Designing a nanobody against a Darwinula stevensoni CARD protein

How does a binder grip a surface that mixes opposite charges with greasy side chains? That is the problem posed by this largely helical site on a CARD domain-containing protein from Darwinula stevensoni. Burying a charge costs it its water, so it generally needs a partner, while a hydrophobic group needs a close fit. Every structure and binding effect here is computed, and none has been measured.

Target sequence: MERMLSWDRIRRNRLKLRDHFHLNPNDLQRSLRDRNVITVMEDRHISMMPYLREQFEELFDILFLRNPQECIPKFYEALEDMERKDIRDFLQGVKGPSDDNPDAQF

Starting nanobody: QVQLQESGGGLVQPGGSLRLSCAASGSITSLDRVGWYRQAPGKQREPVAISASSSPPIYAEPVKGRFTISRDNAQNKVYLQMNSLKPEDTAVYYCWLRKSGSDGESWGQGTQVTVSS

The predicted pose of the binder on its target:
């Protein structure tokens, strides 16, 4: 059976994206709108919410309803446009090389 | 901490309708997010419909126009009206709640929906 993309890894890490990586929902929603991942009406709705935390949560709930095969690649393109390679690497499970620099293990 | 119990699943013919209900053991406020997810055999669990605050509900594309989520916060209930059902809608449907202040998620045990001729 062919493996299919899923939002599950991103969804499970939602709180780290918000609280540890401080991913800005407004920058992300602009890029996702430009890629047709969210609609203009969804973008306006999110932008009118009074709190950044609620904007983040609404954006991600909308995102998780999108077709993963089409929209996960666009999500990663958005991270690249935001210069958030750190988040992309974290989400894709890029482990630090354990045999390259043992000092990183401490 | 909040327990969720689904009901209303069953076997239905293509084109038919079902109404799922979800009872919560604790209060649901207008700031809480509620919804329905589903998991088909051999697939990962996916969201179907989400209702948050005073916002319009949001739906997965395959169910838009056929499914309607509603909530009764006073009675701590969430509903999913499913119309024009297709065999592709066959799945276990899970009620879902995320409390606004705690980021905690609650899941029901699921109710089977089978659409088959």
């Amino acid at each position: 059976m062919e493996r299919m993309l899923s939002w599950d890894r991103i969804r499970r890490n939602r709180l780290k994206l918000r609280d540890h990586f401080h991913l800005n929902p407004n920058d992300l929603q602009r890029s996702l709108r430009d890629r047709n991942v969210i609609t203009v009406m969804e973008d306006r709705h999110i932008s009118m919410m009074p709190y950044l935390r609620e904007q983040f949560e609404e954006l991600f709930d909308i995102l998780f309803l999108r077709n993963p095969q089409e929209c996960i690649p666009k999500f990663y393109e958005a991270l690249e446009d935001m210069e958030r390679k750190d988040i992309r690497d974290f989400l894709q499970g890029v482990k630090g090389p354990s045999d390259d620099n043992p000092d990183a293990q401490f | 901490q909040v327990q969720l119990q689904e009901s209303g699943g069953g076997l239905v013919q293509p084109g038919g309708s079902l109404r799922l209900s979800c009872a919560a053991s604790g209060s649901i406020t207008s700031l809480d997010r509620v919804g329905w997810y589903r998991q088909a055999p051999g697939k990962q669990r996916e969201p179907v419909a989400i209702s948050a605050s005073s916002s319009p509900p949001i739906y997965a594309e395959p169910v838009k126009g056929r499914f309607t989520i509603s909530r009764d916060n006073a009675q701590n209930k969430v509903y999913l009206q499913m119309n024009s059902l297709k065999p592709e809608d066959t799945a276990v449907y899970y009620c879902w709640l995320r409390k606004s202040g705690s980021d905690g998620e609650s899941w029901g045990q699921g109710t089977q929906v089978t659409v088959s001729s």

Numbering runs sequentially along each chain, not by an antibody scheme. Substitutions are always in the binder, and each is made on the working design, the best so far.

Q: Compared with the working design, does R33E improve predicted binding?

A: No, it declines sharply. In the binder's CDR1, R33 packs against target E57, E58 and D61, forming salt bridges with the last two. The variant cannot be placed reliably, probably because glutamate brings a negative charge to an already acidic patch.

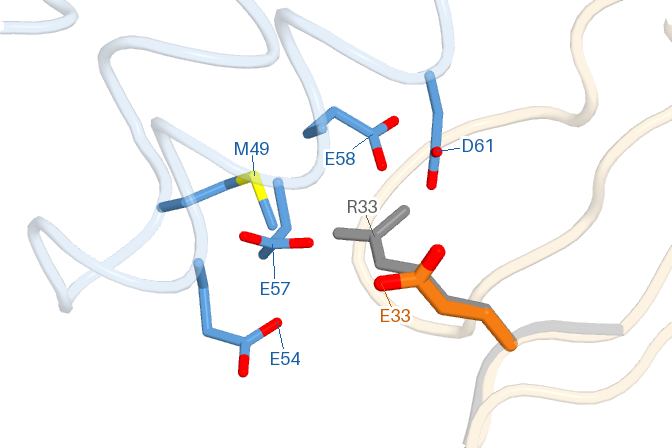
R33E, laid onto the earlier pose near target E57, E58 and D61, with the old side chain gray, the new one orange and target residues blue. Only one of the repeated predictions is pictured each time, with dashes for its possible hydrogen bonds; some don't hold up in repeat predictions, and the text doesn't count them.

Q: How is R33S predicted to fare against the target?

A: It fares far worse, again with no trustworthy pose. Serine is small and neutral, so avoiding repulsion is evidently not enough. The acidic patch seems to need arginine's charge, its reach, or both.

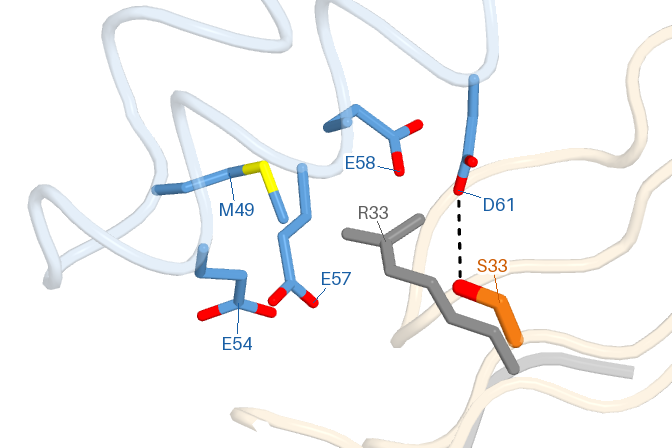
R33S beside target E57, E58 and D61.

Q: Does D103Q leave predicted binding intact?

A: No, it impairs it. Binder D103, in CDR3, rests on target L15 and forms salt bridges with target R18 and R53, although target D19 is close by. Glutamine keeps the L15 contact but loses both bridges, which apparently outweigh the nearby like charge.

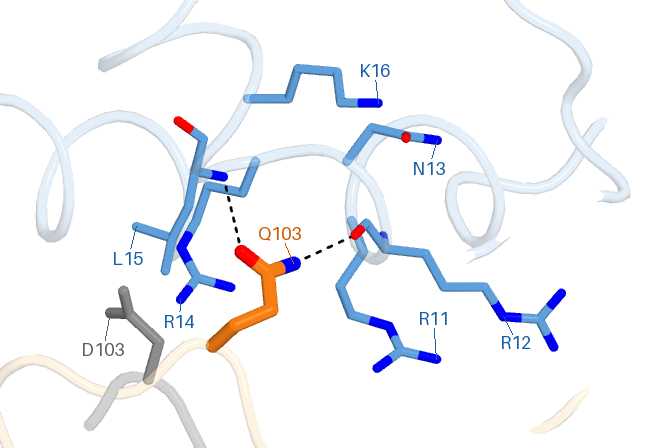
D103Q near target R14 and L15, with the old binder laid onto the new pose.

Q: Is R98Q expected to bind better than the working design?

A: No, it is on a par, and is not kept. Binder R98, in CDR3, pairs with target E57 and D61 but presses against the like-charged target R14. Glutamine gives up those bridges and hydrogen-bonds to R14. The pose also shifts: binder R33 trades target E58 for E57, and binder D103 loses target R18. Gains and losses may roughly cancel.

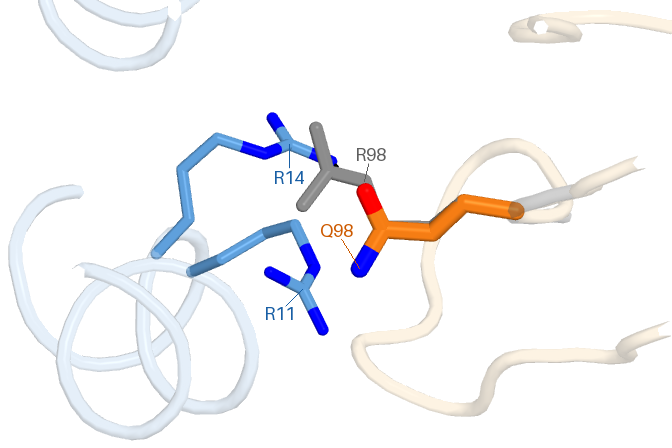
R98Q near target R11 and R14, with the old binder laid onto the new pose.

Q: How does S55G+R98G+G104R compare in the prediction?

A: It fares far worse, and no dependable pose emerges. Binder S55, in CDR2, gives up the hydroxyl that can bond to target H45, R98 loses its charge, and a bulky arginine replaces CDR3's G104, which had no steady contact. No single substitution can be blamed.

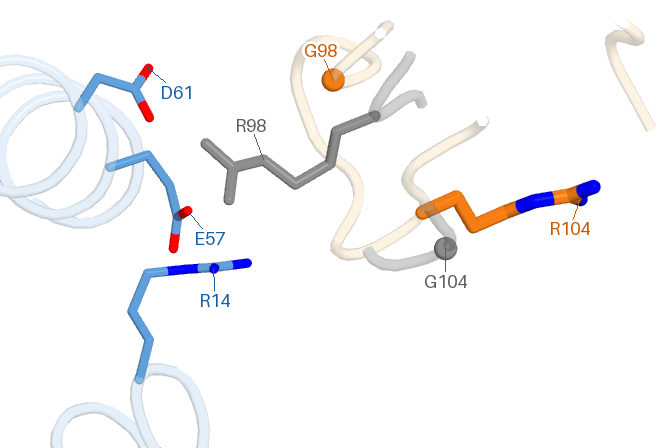
R98G and G104R with target R14, E57 and D61.

Q: Does modelled binding survive S55K?

A: No, it is impaired. Binder S55 packs against target H45 and hydrogen-bonds to it. Lysine may be too long for that spot, but the variant's placement is too uncertain to show the cause.

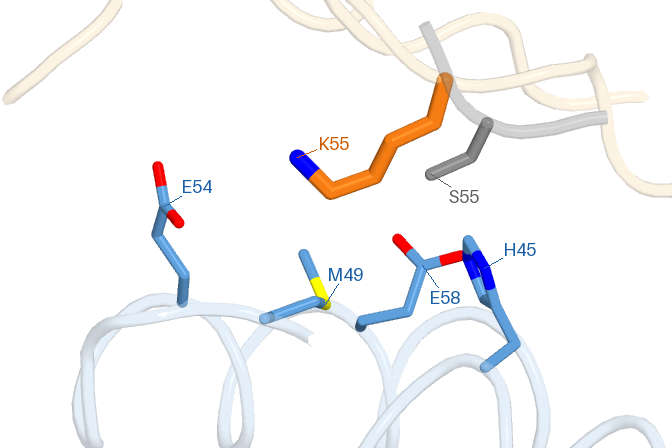
S55K with target H45, M49, E54 and E58.

Q: Does D103I improve predicted binding?

A: No, it falls steeply, and the complex cannot be modelled with confidence. Isoleucine might suit target L15, but it offers target R18 and R53 no countercharge. Together with the glutamine result, this suggests that the negative charge matters here.

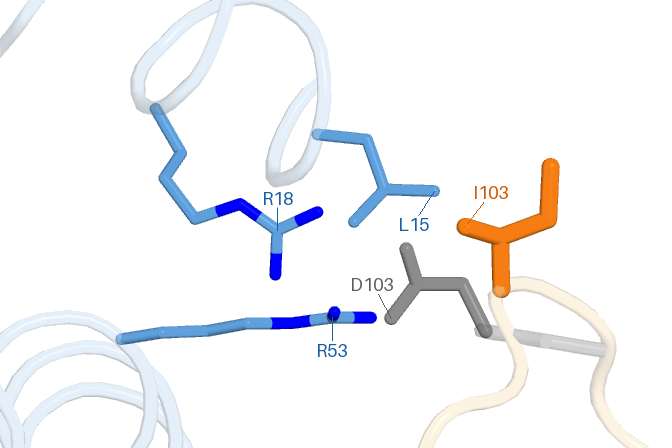
D103I beside target L15, R18 and R53.

Q: How is L31N+S53R+P56F expected to fare?

A: It fares far better and becomes the working design. Binder positions 31, in CDR1, and 53, in CDR2, make no steady contact before or after. At CDR2 position 56, proline also made none, whereas phenylalanine lies against target M41, E42 and H45. Binder I50 also gains target L65, while binder I58 loses target D61. The broad ring is a plausible source of the gain, though this design alone cannot separate the three substitutions.

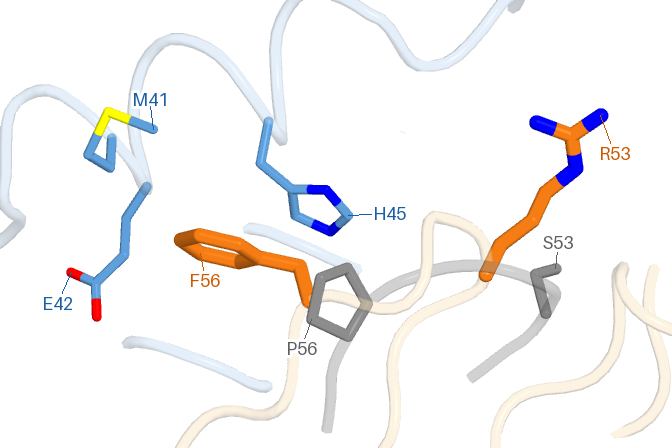
P56F and S53R, with target M41, E42 and H45.

Q: Does I58Y+G101E+D103M preserve predicted binding?

A: No, it impairs it severely. In CDR2, tyrosine keeps isoleucine's packing on target I62 and L65 and adds hydrogen bonds to target H45 and E58. In CDR3, glutamate loses glycine's faint touch on target R53, and methionine lies against target E57 in place of aspartate's bridges to target R18 and R53. Losing those bridges is a likely cost, but the effects are entangled.

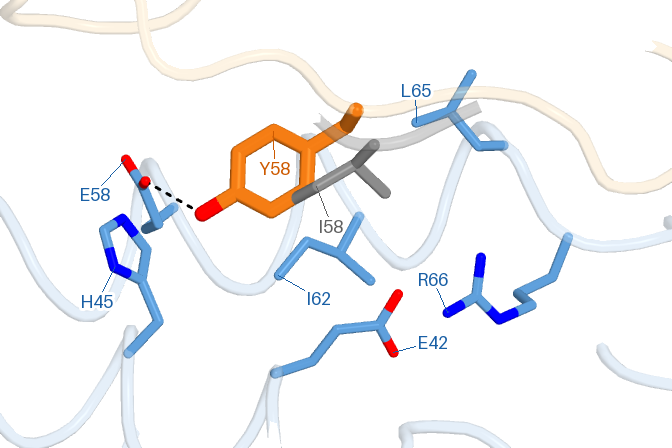
I58Y among target H45, E58, I62 and L65.

Q: Is A52D+F56Y+Y59L predicted to improve on the working design?

A: No, binding declines. All three lie in CDR2. Binder A52 only grazes target H45 and E58; aspartate hydrogen-bonds to H45 and packs on target M49, but crowds the like-charged E58. Tyrosine at 56 keeps target H45 while losing M41 and E42, and position 59 remains marginal beside target L65. Repulsion and reduced ring packing could both contribute.

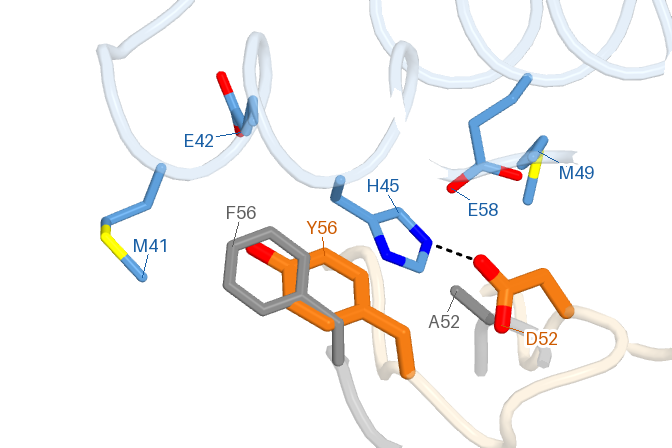
F56Y and A52D with target M41, E42, H45, M49 and E58.

Q: How does A52Y+F56T+D103M fare in the model?

A: It fares far worse, with no credible pose. It replaces both the binder's ring against target H45 and the aspartate paired with the target's arginines, and adds bulk at 52. Any of these could be responsible.

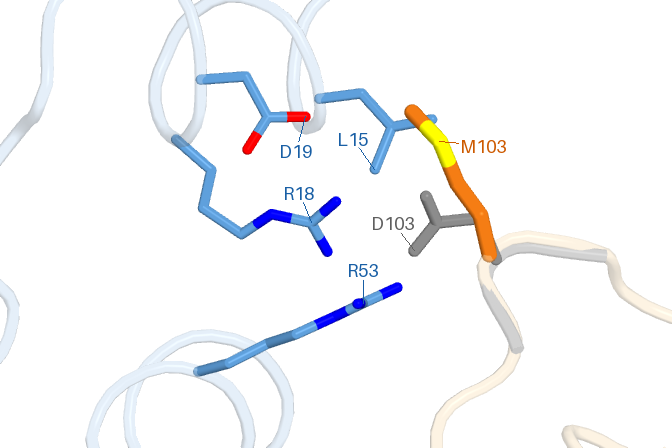
D103M, laid onto the earlier pose near target L15, R18, D19 and R53.

Q: Does F56N leave predicted binding intact?

A: No, it weakens it greatly. Asparagine makes no lasting contact where phenylalanine covered target M41, E42 and H45. A small polar group apparently cannot replace that broad nonpolar face.

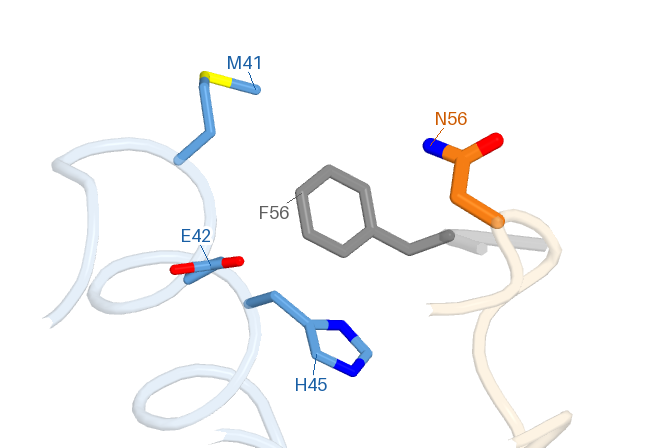
F56N beside target M41, E42 and H45.

Q: Does F56P bring better computed binding?

A: No, it drops sharply. The restored proline only brushes target H45, and binder I50 loses target L65, although binder S55 gains a hydrogen bond to H45. Because binder N31 and R53 are still present, this comparison shows that phenylalanine is central to the earlier gain.

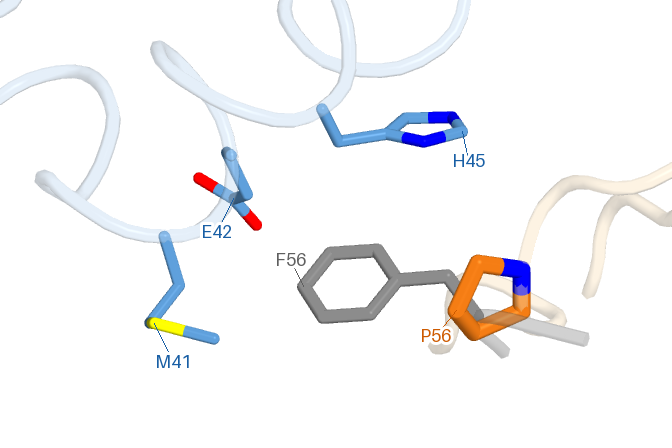
F56P with target M41, E42 and H45.

Q: How is W96K predicted to compare with the working design?

A: It fares about equally and is not carried forward. At this CDR3 position, tryptophan and lysine alike only skim target D61, though binder I50 gains contact with target D61 and I62. Lysine forms no salt bridge, so merely putting a positive charge near an acid seems to earn little.

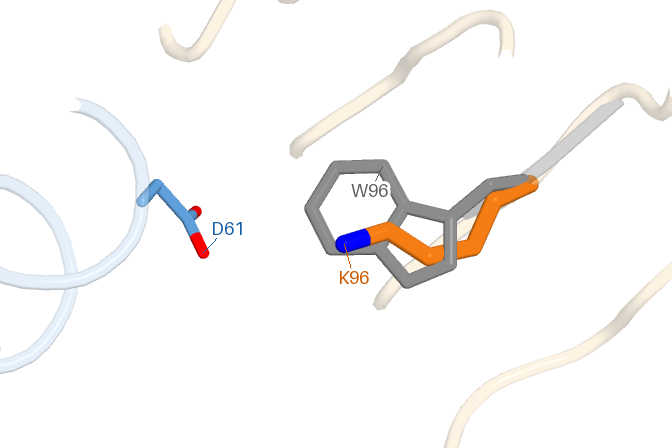
W96K near target D61.

Q: Does modelled binding hold up with I50P+Y59P+G101E?

A: No, it suffers badly, and the binder's position is unresolved. Binder I50 had packed on target L65, while Y59 and G101 were peripheral. Proline restricts the backbone and cannot donate a backbone hydrogen bond, so two of them may distort CDR2, but that is conjecture.

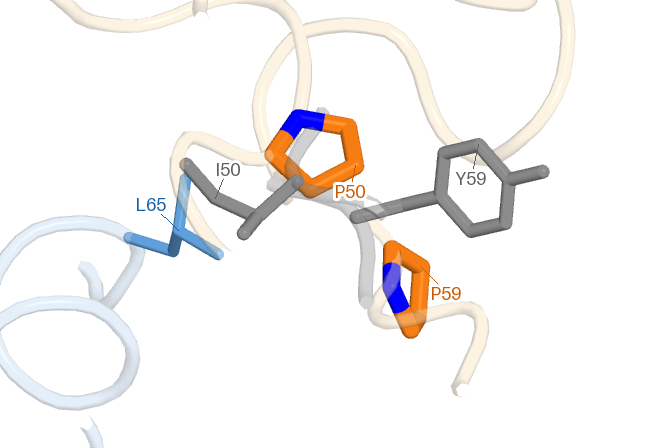
Y59P and I50P with target L65.

Q: Compared with the working design, does A52L improve predicted binding?

A: Yes, it improves, and leucine is kept. Where alanine hardly reached the target, leucine packs against target E58, D61 and I62, probably filling space without adding charge. The salt bridges rearrange too. Binder R53 now pairs with target E57 and packs on target E54, binder R33 switches from target E58 to E57, and binder R98 lets go of E57.

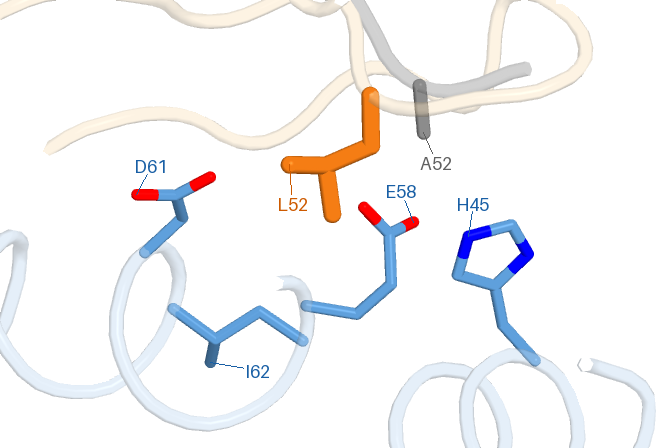
A52L among target H45, E58, D61 and I62.

The best design overall carries L31N+A52L+S53R+P56F. It is predicted to bind far better than the starting nanobody, with a confidently modelled interface.

Final sequence: QVQLQESGGGLVQPGGSLRLSCAASGSITSNDRVGWYRQAPGKQREPVAISLRSSFPIYAEPVKGRFTISRDNAQNKVYLQMNSLKPEDTAVYYCWLRKSGSDGESWGQGTQVTVSS

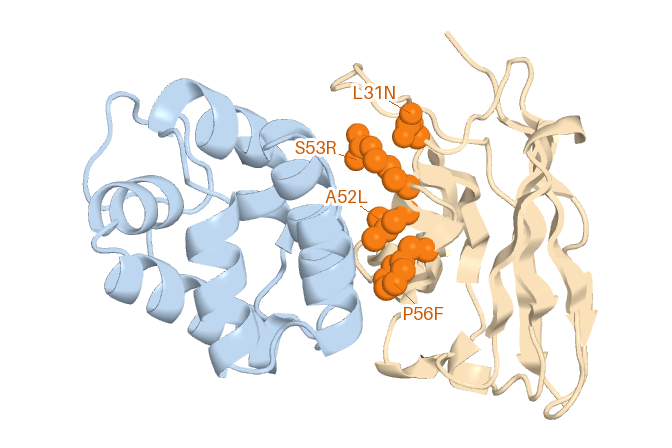
The whole final complex, with the target pale blue, the binder pale orange and side chains that differ from the start as orange spheres.

What, then, does this target want? The predictions favor matched charges flanked by hydrophobic packing. Binder R33 serves the acidic patch, pairing with target E57 and D61 in the final model. Binder R53 joins it at target E54, E57 and E58, although its own contribution is never isolated. Binder position 103 needs the opposite charge, an aspartate facing target R18 and R53.

For packing, the predictions favor phenylalanine at binder position 56, over target M41, E42 and H45, and leucine at 52, reaching target I62. Binder P47, I50 and I58 cover target L65. Positions 96 and 98 look more forgiving, accepting lysine and glutamine respectively.

The models argue against an acid or a small neutral residue at binder position 33, an uncharged residue at 103, lysine at 55, and asparagine or proline at 56. An acid at 52 and prolines at 50 and 59 are also suspect, though they appear only alongside other substitutions.